# Tuning a nanobody against a bacterial antibiotic biosynthesis monooxygenase

Target, antibiotic biosynthesis monooxygenase: MTSETPTGAVAVARLWRGRTRRDRADAYETYLYDEGVAELGRRALGVQMLRREAGDETEFVVMSFWESVAAMSRFAGADPTRIRHLDRDAEYLIGLPDAVEVFEVKSSSLPGAFLRQRG

Starting nanobody, numbered sequentially along the chain: QLQLVESGGGLVQPGGSLRLSCEASGFTFRFNTMGWYRQAPGKQRELVAYIFSDGDTEYADSVKGRFTISRDNAKNTVYLQMNSLRPEDTAIYYCAKLKGSWFGVTVTYWGKGTPVTVSS

This is the structural model for those sequences.
Amino acid sequence: MTSETPTGAVAVARLWRGRTRRDRADAYETYLYDEGVAELGRRALGVQMLRREAGDETEFVVMSFWESVAAMSRFAGADPTRIRHLDRDAEYLIGLPDAVEVFEVKSSSLPGAFLRQRG
Amino acid sequence: QLQLVESGGGLVQPGGSLRLSCEASGFTFRFNTMGWYRQAPGKQRELVAYIFSDGDTEYADSVKGRFTISRDNAKNTVYLQMNSLRPEDTAIYYCAKLKGSWFGVTVTYWGKGTPVTVSS
């Protein structure tokens, strides 16, 4: 396991979780990207949208990386863990999550994840 | 065509109340965040309150406890109940259609505004 020294550019990870019924998952994936993840990618240092099937449900995880809590919170209001649901989340999600999880990043070795290039 | 039609503005004494209404058309109202903004003379337009499609609300600190935003999806209408009005609430109040996101809201369309004057 190679250890990397964290850069001063990445300090915070934000993790959002949501679940849909499996038959709504493809539609939600497109919606989630178009209305959430695309803009998140223009603002965060890096973003990953993850998907797995679990029986009749599909779980989505959106993880974003930021230089500070302040940078992450600039558009979320005073509480950095607060979720501002996308307009149609209640239509798709089996339960609206109450909060995101916020983590201090201690180490990262994702090559290219923190570079905005390479068209 | 998209329209936002505000009503209910007017002149009121300090301590009084007004209820603003905004009737929307031309889009799927229940899928949109709606909001009220205001602009006093010589100042920039500022958020007053907004209400997400799931009914969750946000208020500017200056109006918390005095103003209540609500929505009626069957009537495509958003309301702003304004109580305990103060002269500093004097402004043009604008209904807004918003897109809600994890970072907050983005205004996508503005109403024409309804004036509110709070004066003795």

All structures and binding outcomes here are computed, not measured.

## S53Q

Problem: Characterise the effect of the nanobody mutation S53Q on binding.

Solution: Unfavourable: predicted binding suffers, and the start remains the working design. S53, in the binder's CDR2 loop, only grazes target L86 and D87. The glutamine candidate cannot be placed reliably on the target, so contacts do not explain the loss.

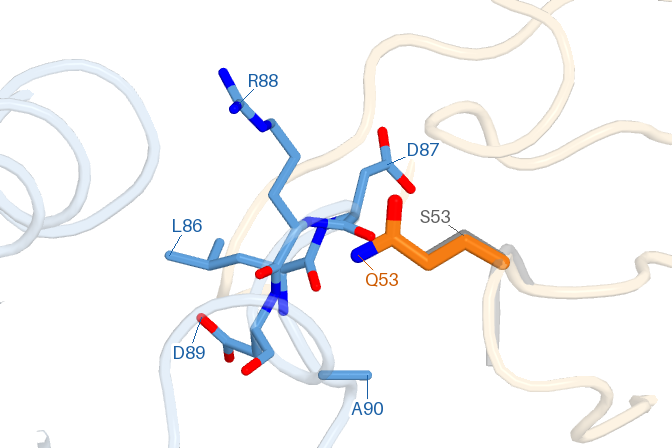
S53Q overlaid on the earlier pose, with the old side chain gray, the new one orange and target residues L86 to A90 blue. Each close-up shows one of several predicted models, with close polar atoms joined by dashes; the text counts only contacts that most of the models share.

## W102Q

Problem: Make a call on W102Q: keep, cut or indifferent?

Solution: Cut; modelled binding worsens. In CDR3, W102 nestles among target W16, L32, G36, V37, L40, V62 and L86, a hydrophobic pocket. Glutamine yields no dependable pose, but its polar amide is probably a poor substitute for a broad ring here.

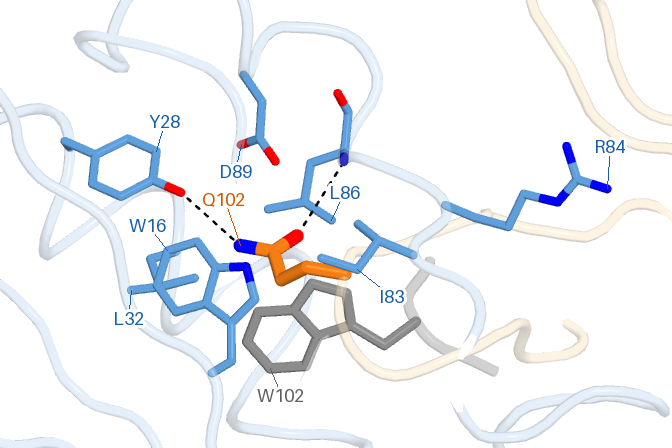
W102Q, with target residues including W16, L32 and L86.

## W102V

Problem: What is W102V likely to do to binding?

Solution: It is predicted to diminish it, so W102 stays. The candidate's placement is uncertain. Valine is hydrophobic, but presumably too short to span the target pocket from W16 to L86 as tryptophan does.

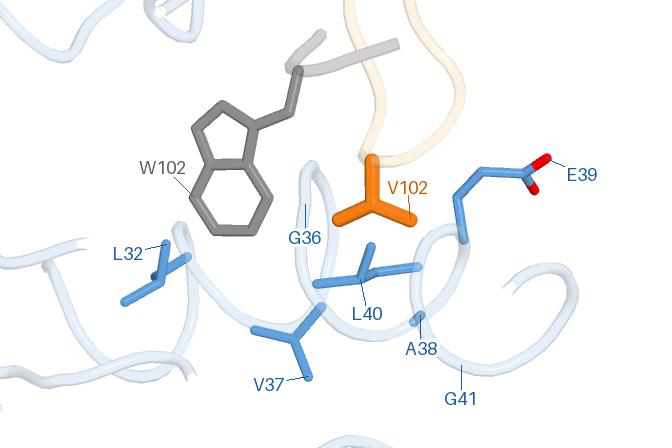
W102V overlaid on the earlier pose, with target L32 and G36 to G41.

## G100S

Problem: Does the G100S candidate hold the target as well as before?

Solution: Yes, and it is predicted to hold better, so S100 joins the working design. The glycine in CDR3 hydrogen-bonds to target D87 through its backbone. Serine keeps that bond and adds one from its hydroxyl to the backbone of target H85, a plausible source of the gain at little cost in space.

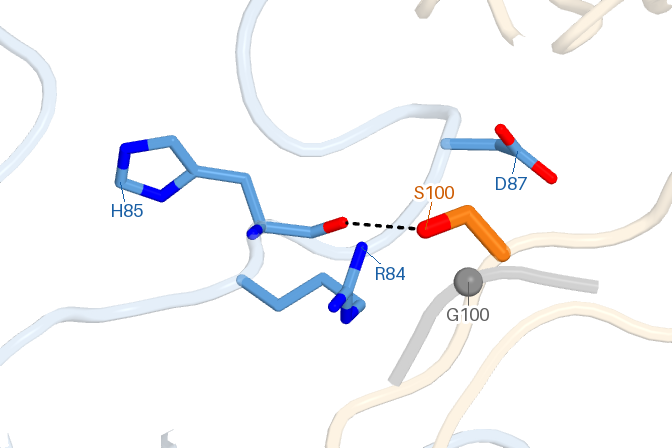
G100S, with target R84, H85 and D87.

## S53T

Problem: Would dropping S53T from the panel mean missing a better binder?

Solution: Yes; computed binding improves, and T53 is carried forward. In the working design, S53 now hydrogen-bonds to the backbone of target D87. Threonine preserves the bond and also rests against D87, suggesting that its extra methyl group improves the fit without displacing the hydroxyl.

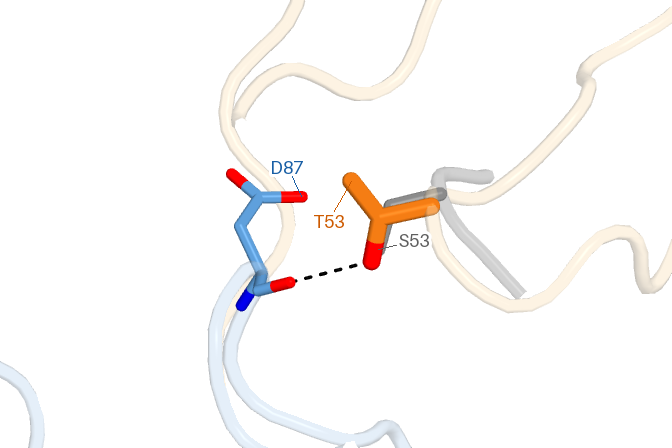
S53T, with target D87.

## F31V

Problem: Could F31V cost the binder some of its grip?

Solution: The predicted grip stays about the same, and the working design retains F31. This CDR1 ring lies against target R88 and E91, whereas valine reaches only R88. The contact with E91 therefore seems to contribute little.

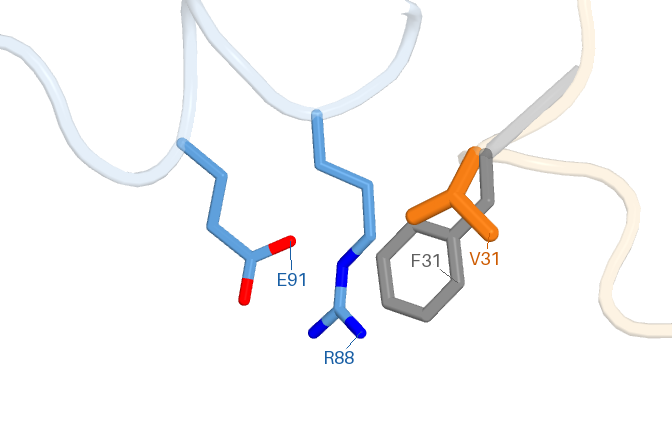
F31V, with target R88 and E91.

## T33I

Problem: Characterise the effect of T33I on binding.

Solution: Strongly unfavourable in the prediction, so T33 stays. This CDR1 threonine hydrogen-bonds to target D87 through both backbone and side chain. Isoleucine gives no trustworthy pose; a likely reason is that it offers the carboxylate a larger hydrocarbon group in place of a hydroxyl.

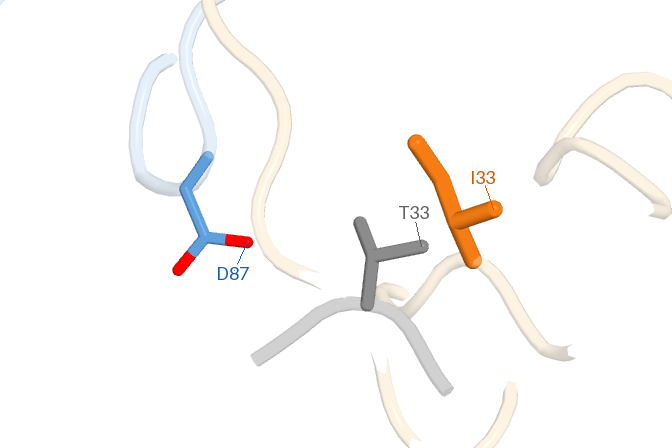
T33I, with target D87.

## S100Y

Problem: What is the call on S100Y: keep, cut or indifferent?

Solution: Cut; predicted binding worsens. Tyrosine lies against target R84, H85 and L86, but gives up serine's hydrogen bond to H85 and one of two backbone bonds to D87.

Elsewhere, binder T53 loses its bond to target D87, binder D54 its contact with target L96, and binder E58 its salt bridge to target R82. Binder F52 gains contact with target R84, and binder D56 pairs with both arginines. These additions apparently cannot make up for the disturbed hydrogen bonds.

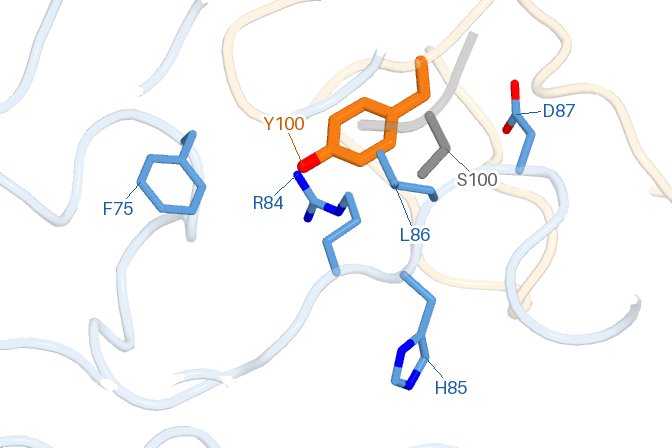
S100Y, with target F75 and R84 to D87.

## W102M

Problem: What is W102M likely to do to binding?

Solution: It is expected to diminish it greatly, and is set aside. Tryptophan touches the pocket on many sides, here including target F75, while methionine meets only G36 and L40. Binder S100 also loses a backbone bond to target D87, and binder F103 parts from target G36. A flexible chain seems unable to fill the pocket or brace the loop like the rigid indole ring.

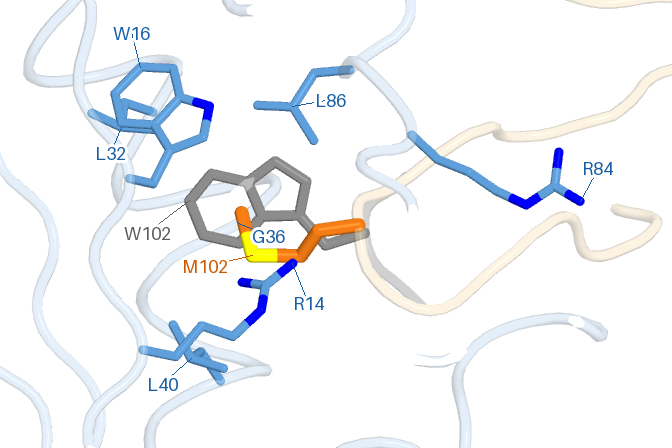
W102M, with target residues including W16, G36 and L40.

## T53H

Problem: Does the T53H candidate hold the target as well as before?

Solution: No, its modelled hold is far weaker, so T53 remains. Threonine both touches target D87 and bonds to its backbone. Histidine leaves the binding arrangement unresolved, perhaps because its ring is too large to sit so close to the target's main chain.

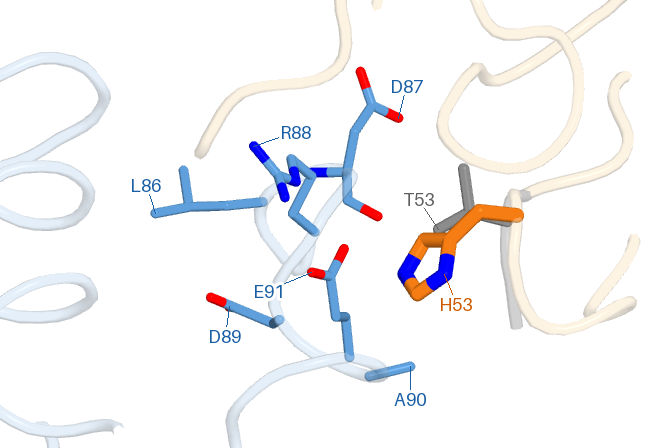
T53H overlaid on the earlier pose, with target L86 to E91.

## T33Y

Problem: Would dropping T33Y from the panel mean missing a better binder?

Solution: No, drop it; predicted binding declines steeply. No reliable pose emerges to compare with threonine's bonds to target D87. Tyrosine also has a hydroxyl, but at the far end of a ring. Together with T33I, this suggests a need for a hydroxyl on a short side chain.

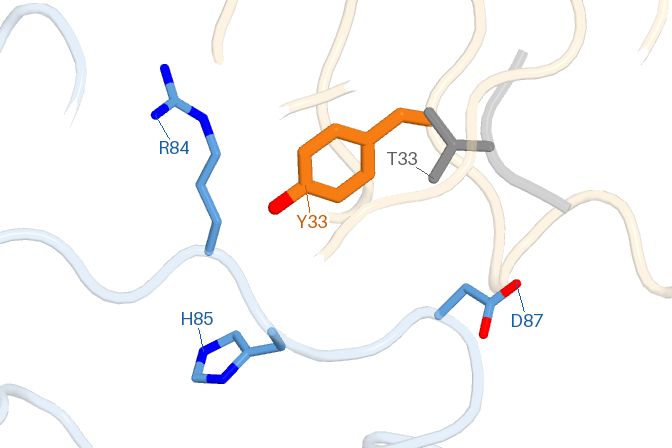
T33Y, with target R84, H85 and D87.

## T53N

Problem: Could T53N cost the binder some of its grip?

Solution: Yes, the computed grip loosens sharply, and T53 is retained. Asparagine can form hydrogen bonds, but this candidate has no clear placement. As with glutamine and histidine, polarity seems insufficient without the compact hydroxyl that meets the backbone of target D87.

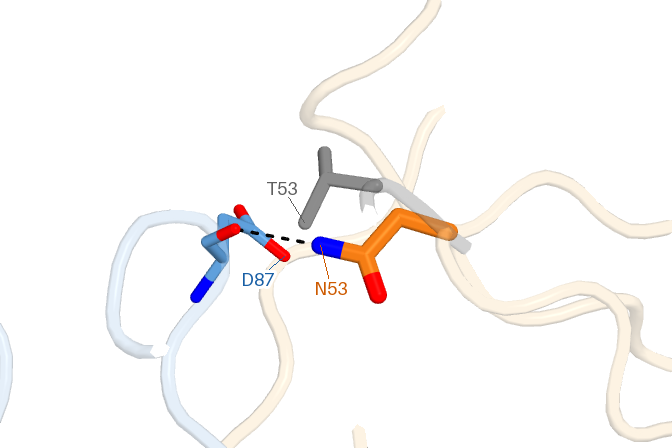
T53N, with target D87.

## W102F

Problem: Characterise the effect of W102F on binding.

Solution: Very unfavourable: predicted binding suffers heavily, so W102 stays. Phenylalanine still touches target L32, G36, L40 and L86, but misses W16, V37, V62 and F75. Binder F103 also loses contact with target G36. A single aromatic ring probably leaves part of the pocket empty.

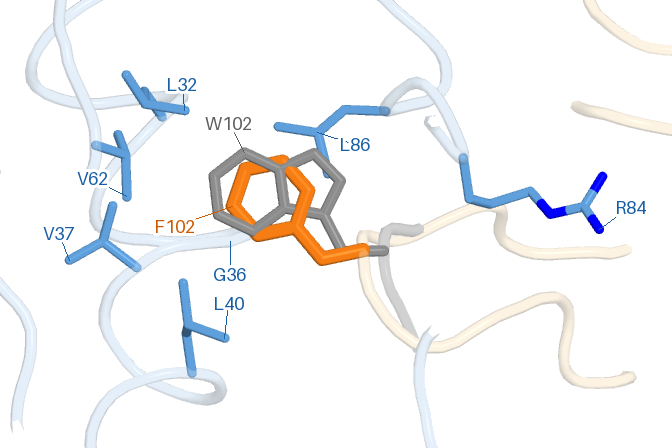
W102F, with target residues including L32, V37, V62 and L86.

## S101Y

Problem: Make a call on S101Y: keep, cut or indifferent?

Solution: Cut; modelled binding is much worse. This CDR3 serine only brushes target E35 and R84 to L86, and tyrosine makes similarly faint contact. Although binder F52 gains contact with target R84, binder S100 loses a backbone bond to target D87, and binder F103 and V105 leave target G36 and R84, respectively. The bulky ring may shift the surrounding loop.

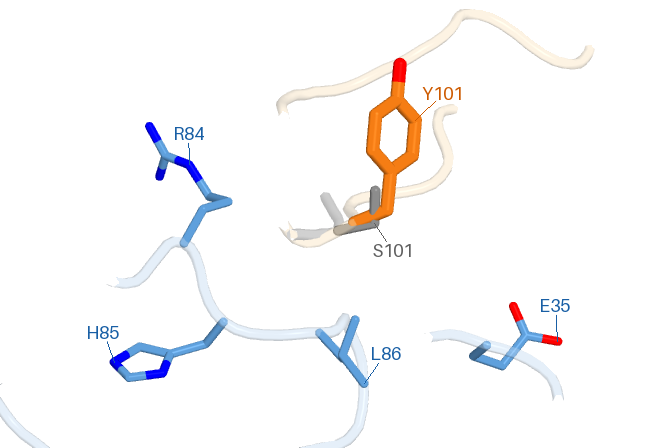
S101Y, with target E35, R84, H85 and L86.

## D54Y

Problem: What is D54Y likely to do to binding?

Solution: It is predicted to enhance it, and Y54 enters the working design. The CDR2 aspartate rests against target L96. Tyrosine keeps that contact, lies against target H85 and hydrogen-bonds to its backbone. The added surface and reach appear to outweigh a lost salt bridge between binder E58 and target R84.

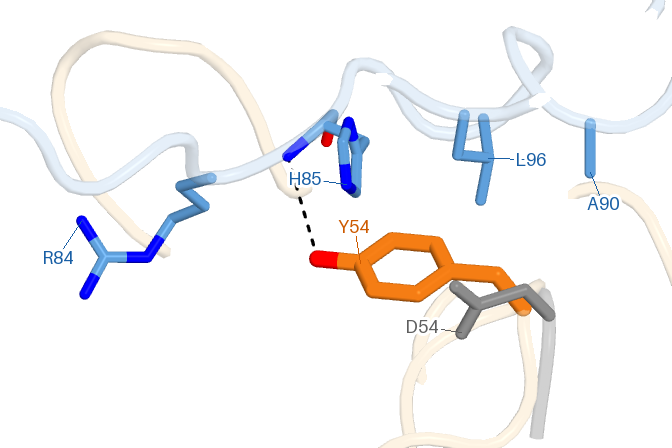
D54Y, with target R84, H85, A90 and L96.

## W102S

Problem: Does the W102S candidate hold the target as well as before?

Solution: No, it is predicted to hold less well and is not adopted. Tryptophan's extensive packing gives way to glancing contact with target F75, R84 and L86. Binder E58 regains its salt bridge to target R84, but that seemingly cannot offset a vacated hydrophobic pocket.

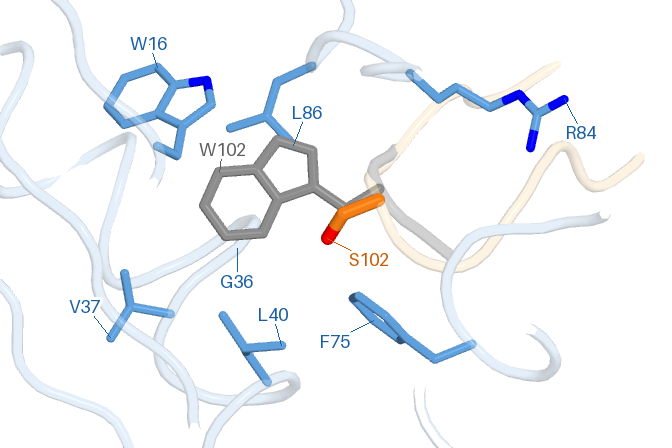
W102S, with target residues including W16, F75, R84 and L86.

## W102F alongside Y54

Problem: With Y54 in the binder, would dropping W102F mean missing a better candidate?

Solution: No, drop it; computed binding declines again. Phenylalanine reaches target L32, G36, L40 and L86 but loses W16, V37 and V62. Binder F103 and V105 lose their contacts with target G36 and R84, while binder E58 pairs with R84 again. The pocket still appears to need the larger ring.

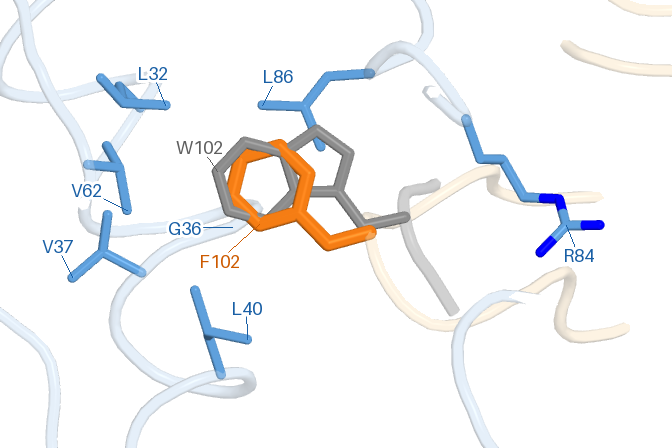
W102F, with target residues including L32, G36, L40 and V62.

## Y54F

Problem: Could Y54F cost the binder some of its grip?

Solution: Yes, the predicted grip loosens, so Y54 stays. Phenylalanine keeps the packing against target H85 and L96 but cannot hydrogen-bond to the H85 backbone. Binder E58 recovers its salt bridge to target R84. Since the mutation removes only a hydroxyl, the missing hydrogen bond is the likely cause.

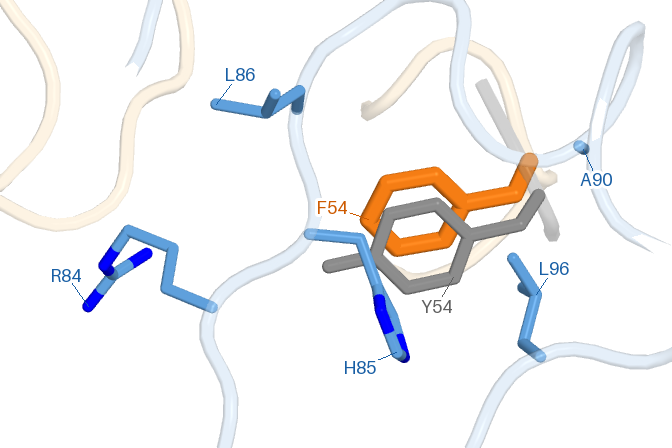
Y54F, with target residues including R84, H85 and L96.

## The final design: S53T/D54Y/G100S

The best design overall is: QLQLVESGGGLVQPGGSLRLSCEASGFTFRFNTMGWYRQAPGKQRELVAYIFTYGDTEYADSVKGRFTISRDNAKNTVYLQMNSLRPEDTAIYYCAKLKSSWFGVTVTYWGKGTPVTVSS

Its predicted binding is far better than that of the start, with moderate confidence in the modelled interface.

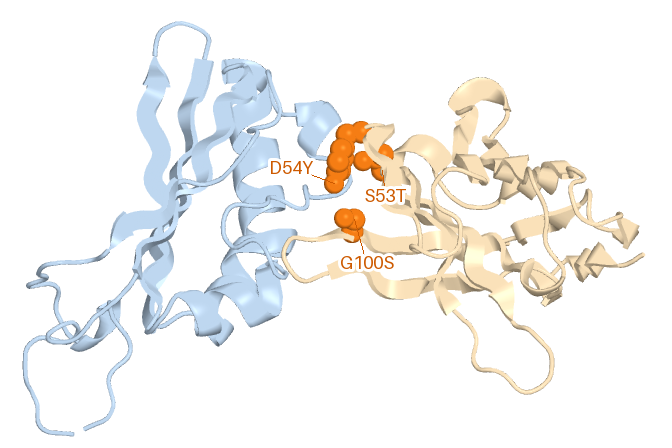
The final complex, with the target pale blue, the binder pale orange and the side chains of S53T/D54Y/G100S as orange spheres.

## What this target wants from a binder

The predictions favor tryptophan at binder position 102, filling the pocket lined by target W16, L32, G36, V37, L40, V62 and L86. Every smaller replacement tried fares worse, whether polar, aliphatic or aromatic.

They also favor well-placed hydroxyls along target H85 to D87. Threonines at binder positions 33 and 53 engage D87, while serine at 100 and tyrosine at 54 bond to the H85 backbone.

Around this core, binder F103 lies against target G36, E39, L40, R43 and F75, and binder F52 and V105 against target R84. Binder E58 and K99 form salt bridges with target R82 and E35, respectively. None of these supporting positions is tested by mutation. Binder position 31 accepts valine about as well as phenylalanine.

The predictions argue against shrinking binder W102, removing the hydroxyl of Y54, or putting bulky side chains at 33, 53, 100 or 101, even where the existing residue hardly meets the target.